# Designing a minibinder for a bacterial lumazine-binding protein

Target sequence: MGAAAQAEDRPRSQQAAKPVYVQEYRAIVEVLNKYNEGCKQAKSSIMKPAFSEQATIFGVDANGKLAGGPIQGLFSAIDKPPFRPSPEARSAIVRIDIAGTAASARIDSNDVSGFSFTDFFNLLKVEGKWTVVSKIYHTHAAP

Starting binder sequence: MERRKRELNDTKTAYVDIDEDYDAILTIKTVDDDGPSYDKKKFSGGQADAAMSTLVNNIIFGKYD

Folding the sequences together gives this model.
Amino acid sequence: MGAAAQAEDRPRSQQAAKPVYVQEYRAIVEVLNKYNEGCKQAKSSIMKPAFSEQATIFGVDANGKLAGGPIQGLFSAIDKPPFRPSPEARSAIVRIDIAGTAASARIDSNDVSGFSFTDFFNLLKVEGKWTVVSKIYHTHAAP
Amino acid sequence: MERRKRELNDTKTAYVDIDEDYDAILTIKTVDDDGPSYDKKKFSGGQADAAMSTLVNNIIFGKYD
């Protein structure tokens, strides 16, 4: 006989209002930090759990054309030069927006193997787990 | 004006030269058993971000592998 099986429902009109996304924000931060740590250590094995295997990565090339494909390109690239462990790397999760089971986020990064990026992520809560399904990015000229 | 050098792999090195006008040249140097070769692409009109974007896009999508 479990205590959870005996939980009582209350009418929603009688419950005090409370913030609804605190736990979801914390969970998304943990997912995004797997990406940040994977970049810092230059190890795909660290960042892979943050992503759906169906995820994509896209940017825009110098001619203004779409360049991108499966997220696996990032995993292959991050394990090799010019990416390398970067103890100097710093990142900031600038924004997280949540609506139900969907979210978006922005990360600004400096000194990731000598590169600076702005990344935008789209996330979905899939089978109870927040997962990145899309990354788009910009590479800054200044380090 | 700053020159940026990045070792890509055992045979390839990328150079990005950015001048005072924010023009850029992306150079890929390849050194193999036949010696060095160079592939240069110029980005005029203040397009240093475009040179960096081209470099990173090519790295991620395996162009230099």

Every structure and binding outcome described here comes from computational prediction rather than measurement.

## The first strand and the helix

The first variant makes the edit Arg4→Tyr in the binder's first strand. The starting design has no reliable placement on the target, so Arg4 has no assignable partners. Predicted binding is weaker. The variant cannot be placed either, leaving no contacts to explain the result, and the starting design remains the incumbent, the best design so far.

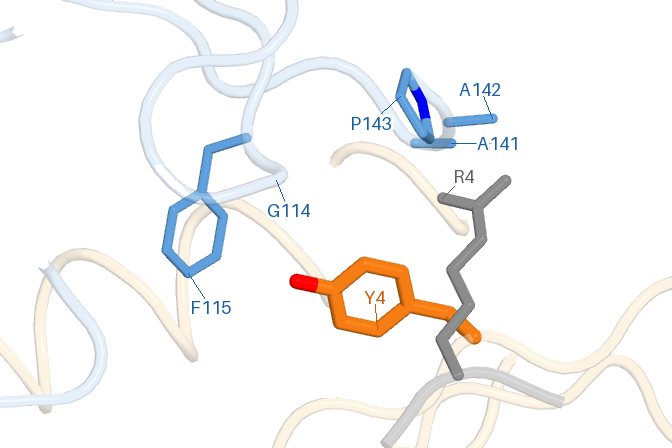
Arg4→Tyr, with the old side chain in gray, the new in orange, and target Gly114, Phe115 and Ala141 to Pro143 in blue. Only one of the repeated predictions is pictured each time, with dashes for its possible hydrogen bonds; the text goes by what most predictions agree on, which may be fewer bonds.

The next variant pairs Arg4→Ile with Thr54→Asp in the helix, again with no defined contacts beforehand. Predicted affinity increases greatly, and both edits are carried forward. The binder now takes up a definite position, with Asp54 against target Ala62 and Ile4 lacking a consistent partner. Asp54 may help seat the helix, but this variant cannot separate the two edits.

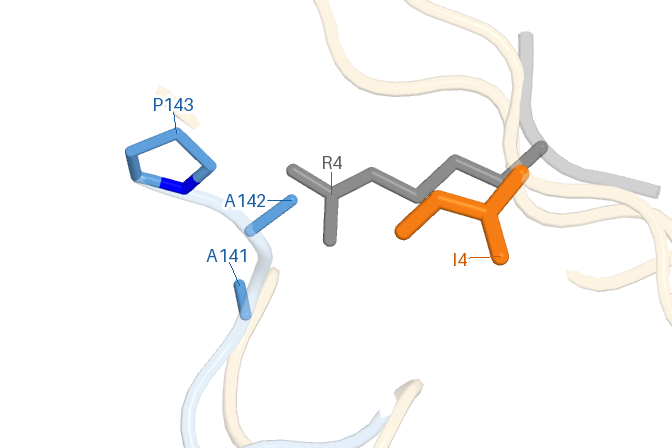
Arg4→Ile, shown with target Ala141, Ala142 and Pro143.

Ser53→Leu alters a helix residue that grazes target Val60, His138 and Thr139. The edit is predicted to destabilize the complex severely. The binder loses its defined position, probably because the helix lies too close to the target's strands here to admit leucine.

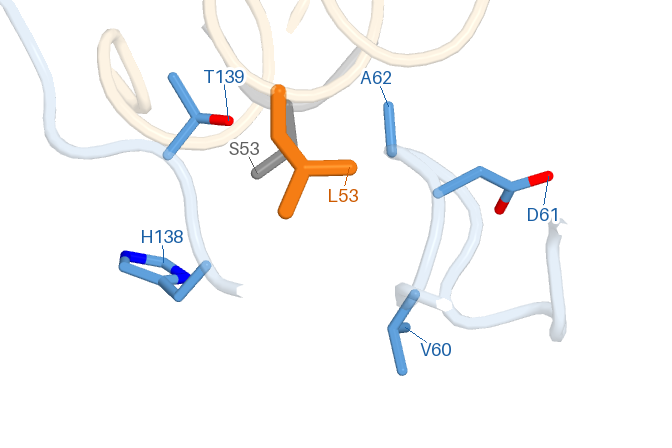
Ser53→Leu, with target Val60 to Ala62, His138 and Thr139.

Phe43→Met, in the fourth strand, comes with Val56→Tyr in the helix. Phe43 rests on target Ala62, while Val56 sits among target Phe115, Phe117, Tyr137 and Thr139. The modelled interaction gets weaker. Met43 retains its partner, but Tyr56 gives up target Phe117 and Thr139, reaching Phe83 and hydrogen bonding to Lys135. Binder Asp54 gains a backbone hydrogen bond yet approaches the like charge of target Asp61. The larger ring may displace the helix, although neither edit is isolated.

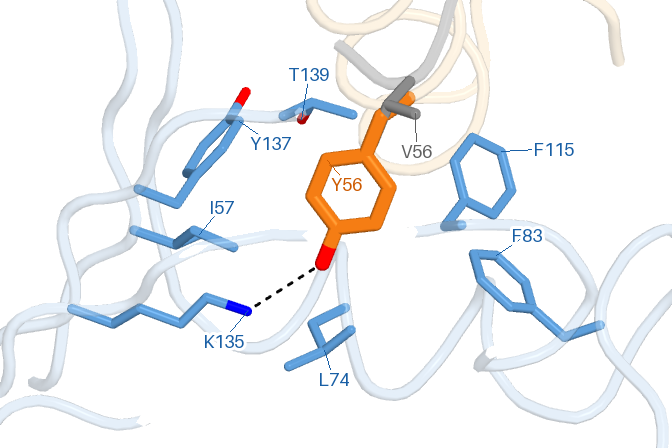
Val56→Tyr, with target residues including Phe83, Phe115, Lys135 and Tyr137.

Val56→Phe changes only that valine in the target's aromatic cluster. Predicted affinity decreases, and no dependable binding geometry emerges. Taken with the tyrosine variant, this suggests that the site suits a compact hydrophobic group better than another ring.

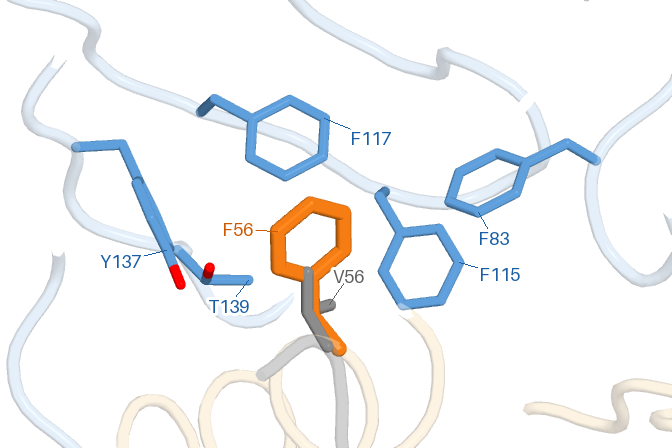
Val56→Phe, with target Phe83, Phe115, Phe117, Tyr137 and Thr139.

Leu8→Tyr and Asp49→Leu are made together. Leu8, in the first strand, lies against target Pro82. Asp49, in the helix, contacts target His138 and His140 and hydrogen bonds to His138 and the Ala141 backbone. The pair is predicted to impair binding greatly, and the binder has no settled position. Leucine's side chain cannot supply those hydrogen bonds, a plausible cause, though crowding by Tyr8 could also contribute.

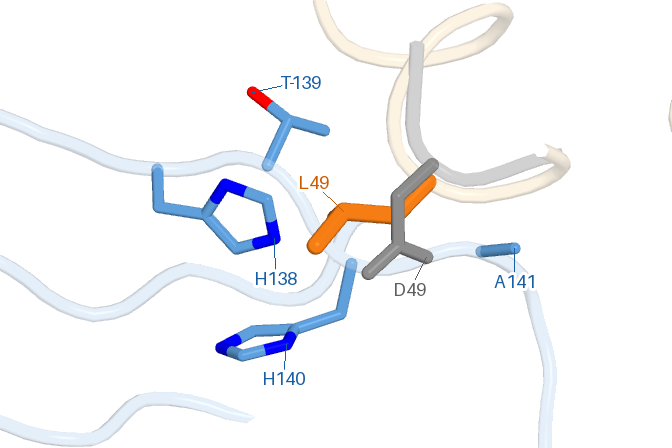
Asp49→Leu, with the variant overlaid on the earlier design's pose beside target His138 to Ala141.

## Contacts with the target's loops and helix

Glu7→Leu accompanies Tyr22→Glu. Glu7, in the first strand, only brushes target Pro81 and Pro82, and Tyr22, in the third, leans on target Ala141. Predicted binding is weaker. Leu7 stays just as peripheral and Glu22 finds no lasting contact, although binder Asp49 now packs against Ala141. Losing the tyrosine contact may be the main cost.

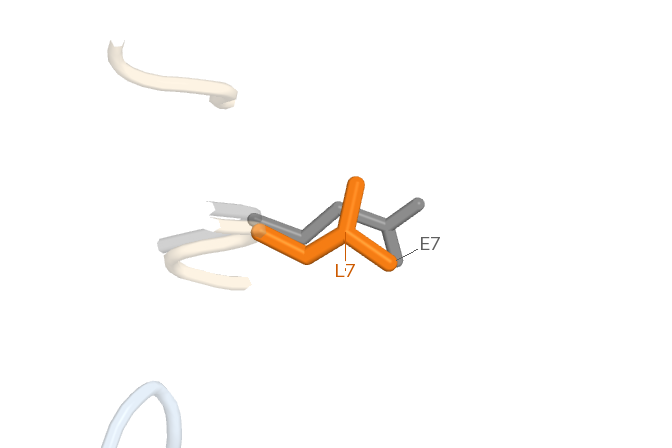
Glu7→Leu, with no target residue near enough to draw.

Another variant combines Arg6→Leu with Tyr22→Ala, again replacing the residue beside target Ala141. Arg6, in the first strand, lies along target Pro82, Gly114 and Phe115 and hydrogen bonds to the backbones of Ser113 and Gly114. These edits are predicted to destabilize the complex. Leu6 still touches Pro82 and Phe115 but forms no hydrogen bonds, and Ala22 has no stable partner. Either loss could be responsible.

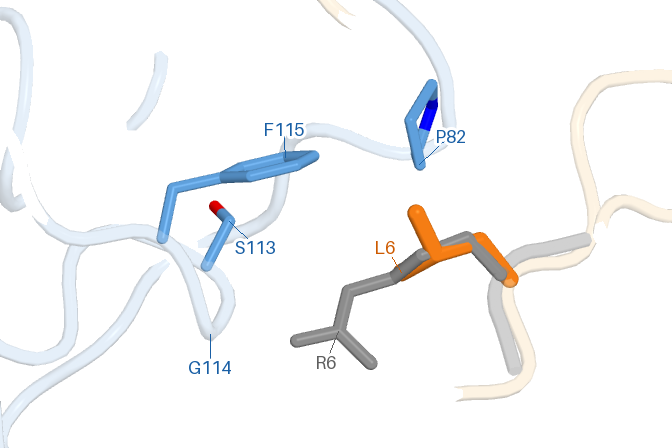
Arg6→Leu, with target Pro82 and Ser113 to Phe115.

In the binder's helix, Ala50→Met and Ile60→Phe enlarge residues that respectively skim target Ala62 and rest on target Gly73. Predicted affinity decreases sharply. With no trustworthy placement, there are no contacts to interpret, though either larger side chain might hold the helix away from the surface.

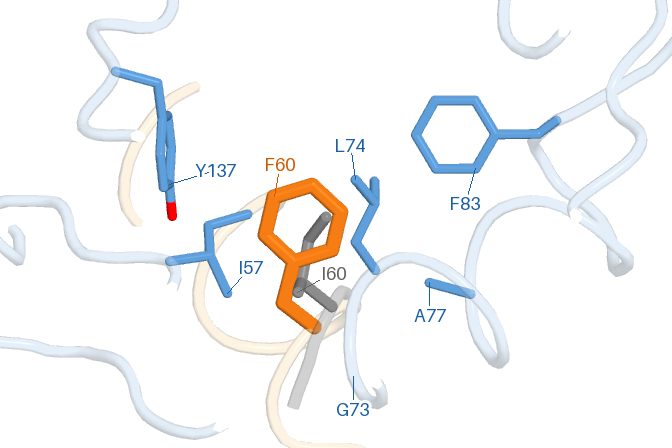
Ile60→Phe, with target residues including Gly73, Leu74 and Ala77.

Arg6→Gln with Asp49→Ser shortens two hydrogen-bonding residues, the first linked to target Ser113 and Gly114, the second to target His138 and Ala141. The modelled interaction gets much weaker, and the binder's position becomes uncertain. Both replacements are polar, so polarity alone appears insufficient, and reach and shape probably matter at one or both sites.

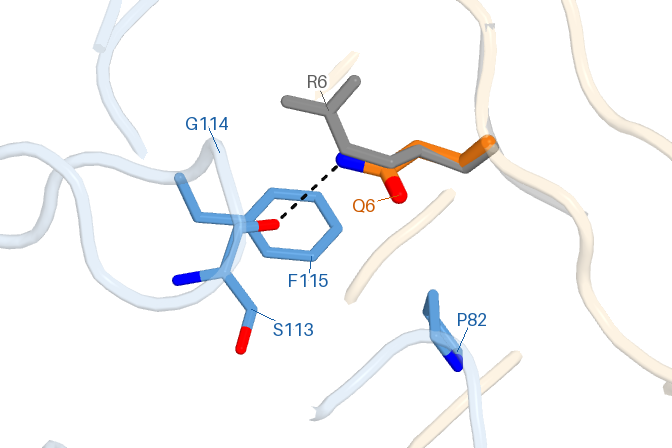
Arg6→Gln beside target Pro82 and Ser113 to Phe115.

Tyr22→Phe removes just the hydroxyl from the ring that meets target Ala141. The edit is predicted to impair binding. Like glutamate and alanine before it, Phe22 makes no persistent contact, suggesting that the full tyrosine side chain is needed to reach this loop.

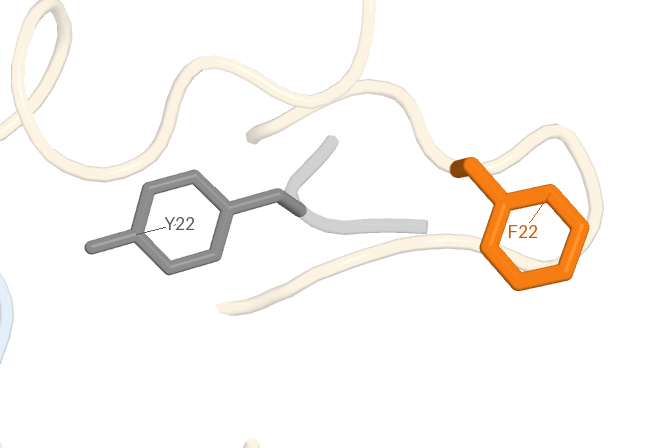
Tyr22→Phe, with the old binder overlaid on the new pose and no target residue near enough to draw.

Ile60→Met puts a flexible chain in place of the branched one on target Gly73. Predicted affinity decreases. Met60 lies against target Leu74 instead, and binder Glu2 picks up target Pro143. Glycine leaves a shallow patch on a helix, which compact isoleucine may cover better than a longer side chain.

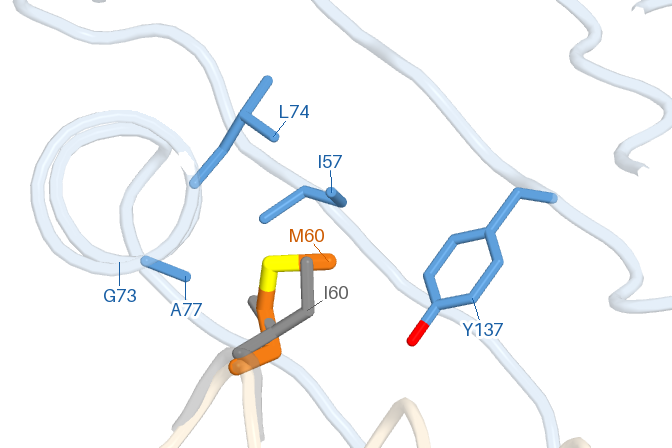
Ile60→Met, with target Ile57, Gly73, Leu74, Ala77 and Tyr137.

## The target's strands and neighbouring loops

Phe61→Val shrinks a helix residue that covers target Ile57, Gly68 and Gly69. The modelled interaction gets weaker. Val61 reaches only Gly68, while binder Ile60 takes over the contact with target Ile57. Valine's short reach or its low preference for helices could account for the result.

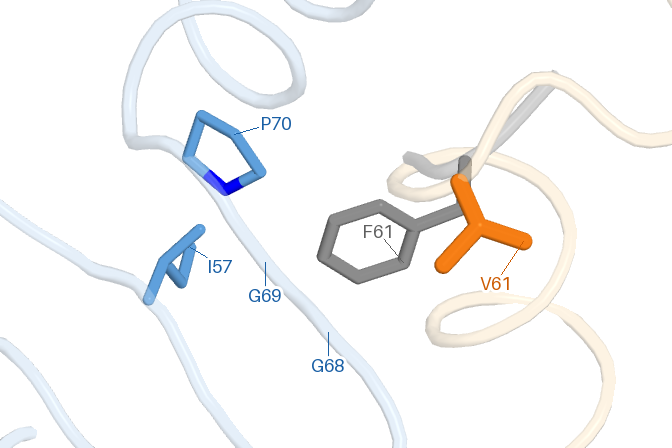
Phe61→Val, with target Ile57, Gly68, Gly69 and Pro70.

Arg6→Trp replaces the arginine spanning target Pro82 and Ser113 to Phe115. Predicted binding is stronger, and this variant becomes the incumbent. Trp6 retains Pro82, Phe115 and the hydrogen bond to the Ser113 backbone, though not the bond to Gly114. Binder Ala50 settles onto target Ala62, while binder Asn57 loses its bond to the target Val60 backbone. The indole probably suits this site because it combines a broad packing face with a hydrogen bond donor, a pairing that neither leucine nor glutamine offers.

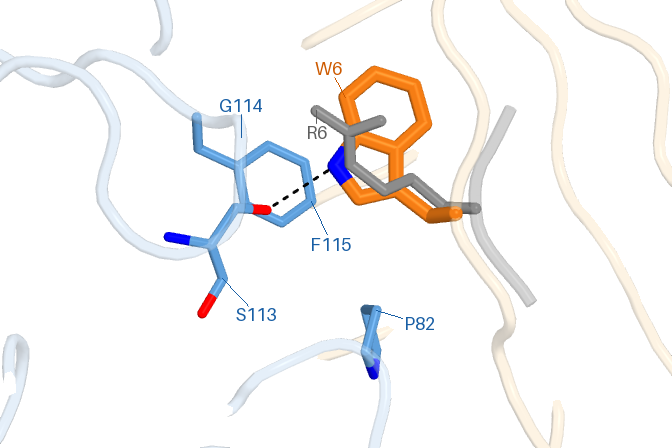
Arg6→Trp, with target Pro82, Ser113, Gly114 and Phe115.

Asn57→Met exchanges a helix residue that hydrogen bonds to target Tyr137. Predicted affinity is essentially unchanged, so the incumbent keeps Asn57. Met57 spreads over target Gly59, Val60, Asp61, Ala67 and Tyr137, but binder Val56 and Ile60 lose target Tyr137 and Gly73, respectively. The new packing seems only to offset these losses and the missing hydrogen bond.

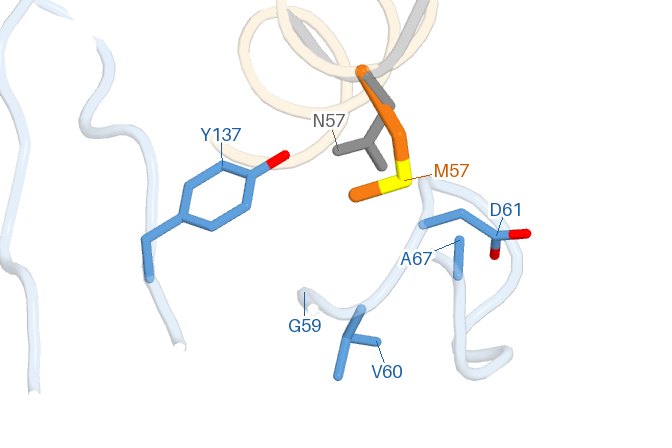
Asn57→Met, with target Gly59 to Asp61, Ala67 and Tyr137.

Glu7→Met is paired with Met52→Gln. Glu7 sits at the fringe of target Pro81 and Pro82, whereas Met52, in the helix, nestles against target Phe115, Thr139, His140 and Ala141. The variant is predicted to destabilize the complex greatly. Met7 remains marginal, and Gln52 keeps only Ala141. New hydrogen bonds from binder Ser53 and Asn57 to the target backbone do not compensate. Lost hydrophobic packing at position 52 is the likelier cause, though it is not tested alone.

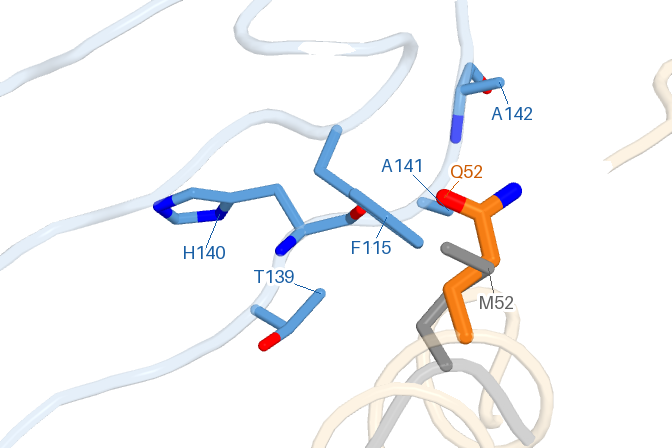
Met52→Gln, with target Phe115 and Thr139 to Ala142.

Ile4→Arg returns the starting residue to a position where isoleucine has no regular partner. The edit is predicted to improve binding and is carried forward. Arg4 hydrogen bonds to the target Gly114 backbone and lies against Ala142, probably helped by its length and donor-rich tip. Binder Phe61 gains target Ala67, while binder Ile60 loses target Gly73. In hindsight, Asp54 looks the likelier source of the early gain.

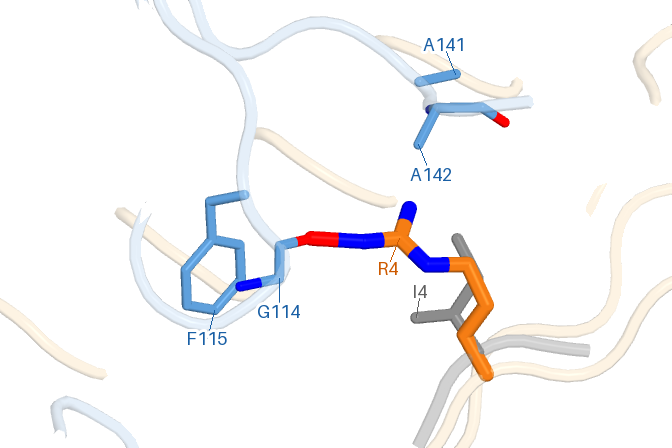
Ile4→Arg, with target Gly114, Phe115, Ala141 and Ala142.

Asn57→Met is now made with Arg4 present, again replacing the hydrogen bond partner of target Tyr137. The modelled interaction stays about as strong, and the edit is not retained. Met57 covers the same patch as before, while binder Val56 loses target Tyr137 and binder Phe61 loses target Ala67. Gains and losses again appear to cancel.

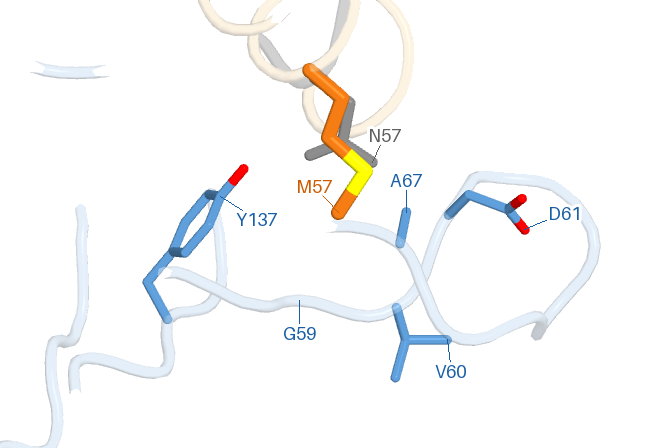
Asn57→Met beside target Gly59, Val60, Asp61, Ala67 and Tyr137.

Asn57→Met is then combined with Phe61→Arg. In the incumbent, Asn57 bonds to target Tyr137 and Phe61 rests on target Ala67 and Gly68. Predicted affinity increases, and both edits are kept. Met57 makes its familiar contacts, while Arg61 merely grazes Ala67. Binder Ile18 gains target Ala141, and binder Phe43 and Asp54 leave target Ala62. Because Met57 alone is neutral, Arg61 makes the difference in this background, though its slight contact does not explain why. A flexible, helix-favoring arginine may leave methionine more room.

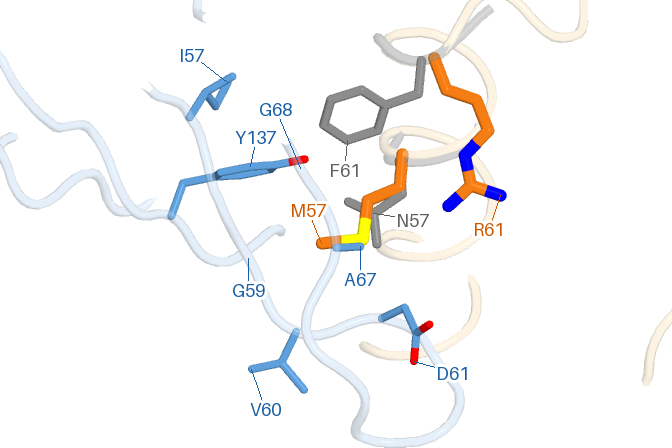
Asn57→Met and Phe61→Arg, with target residues including Val60, Asp61, Ala67, Gly68 and Tyr137.

## The interface as a whole

This last variant is the best overall, with far stronger predicted binding than the starting design. It carries Arg6→Trp, Thr54→Asp, Asn57→Met and Phe61→Arg.

Final binder sequence: MERRKWELNDTKTAYVDIDEDYDAILTIKTVDDDGPSYDKKKFSGGQADAAMSDLVMNIIRGKYD

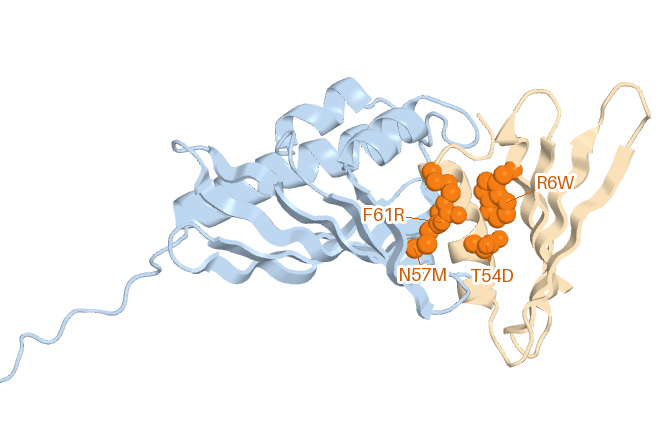
The final complex, with the target in pale blue, the binder in pale orange and side chains that differ from the start as orange spheres.

The predictions favor a binder helix with a nonaromatic, hydrophobic face. Met52 and compact Val56 meet target Phe115 and Thr139, while Met57, paired with Arg61, covers target Gly59 to Asp61, Ala67 and Tyr137. Binder Leu55, Ile59 and Ile60 extend this face over target Phe115, Pro82, Phe83 and Gly73. Acidic residues flank it, with Asp49 hydrogen bonding to target His138 and Ala141 and Asp65 forming a salt bridge with target Lys80. Asp54 appears worth keeping, although it ends without a direct contact.

On the binder's first strand, the predictions favor large side chains that can donate hydrogen bonds to loop backbones. Trp6 bonds to target Ser113 and joins binder Leu8 on target Pro82, while Arg4 bonds to target Ala141 in the final model. Tyrosine is preferred at binder position 22, although Ile18 ultimately packs against Ala141 in its place.

The predictions disfavor leucine at binder position 53, aromatic rings at 56, methionine at 60 and valine at 61. Paired edits also caution against removing the hydrogen bonds of Asp49 or making Met52 polar.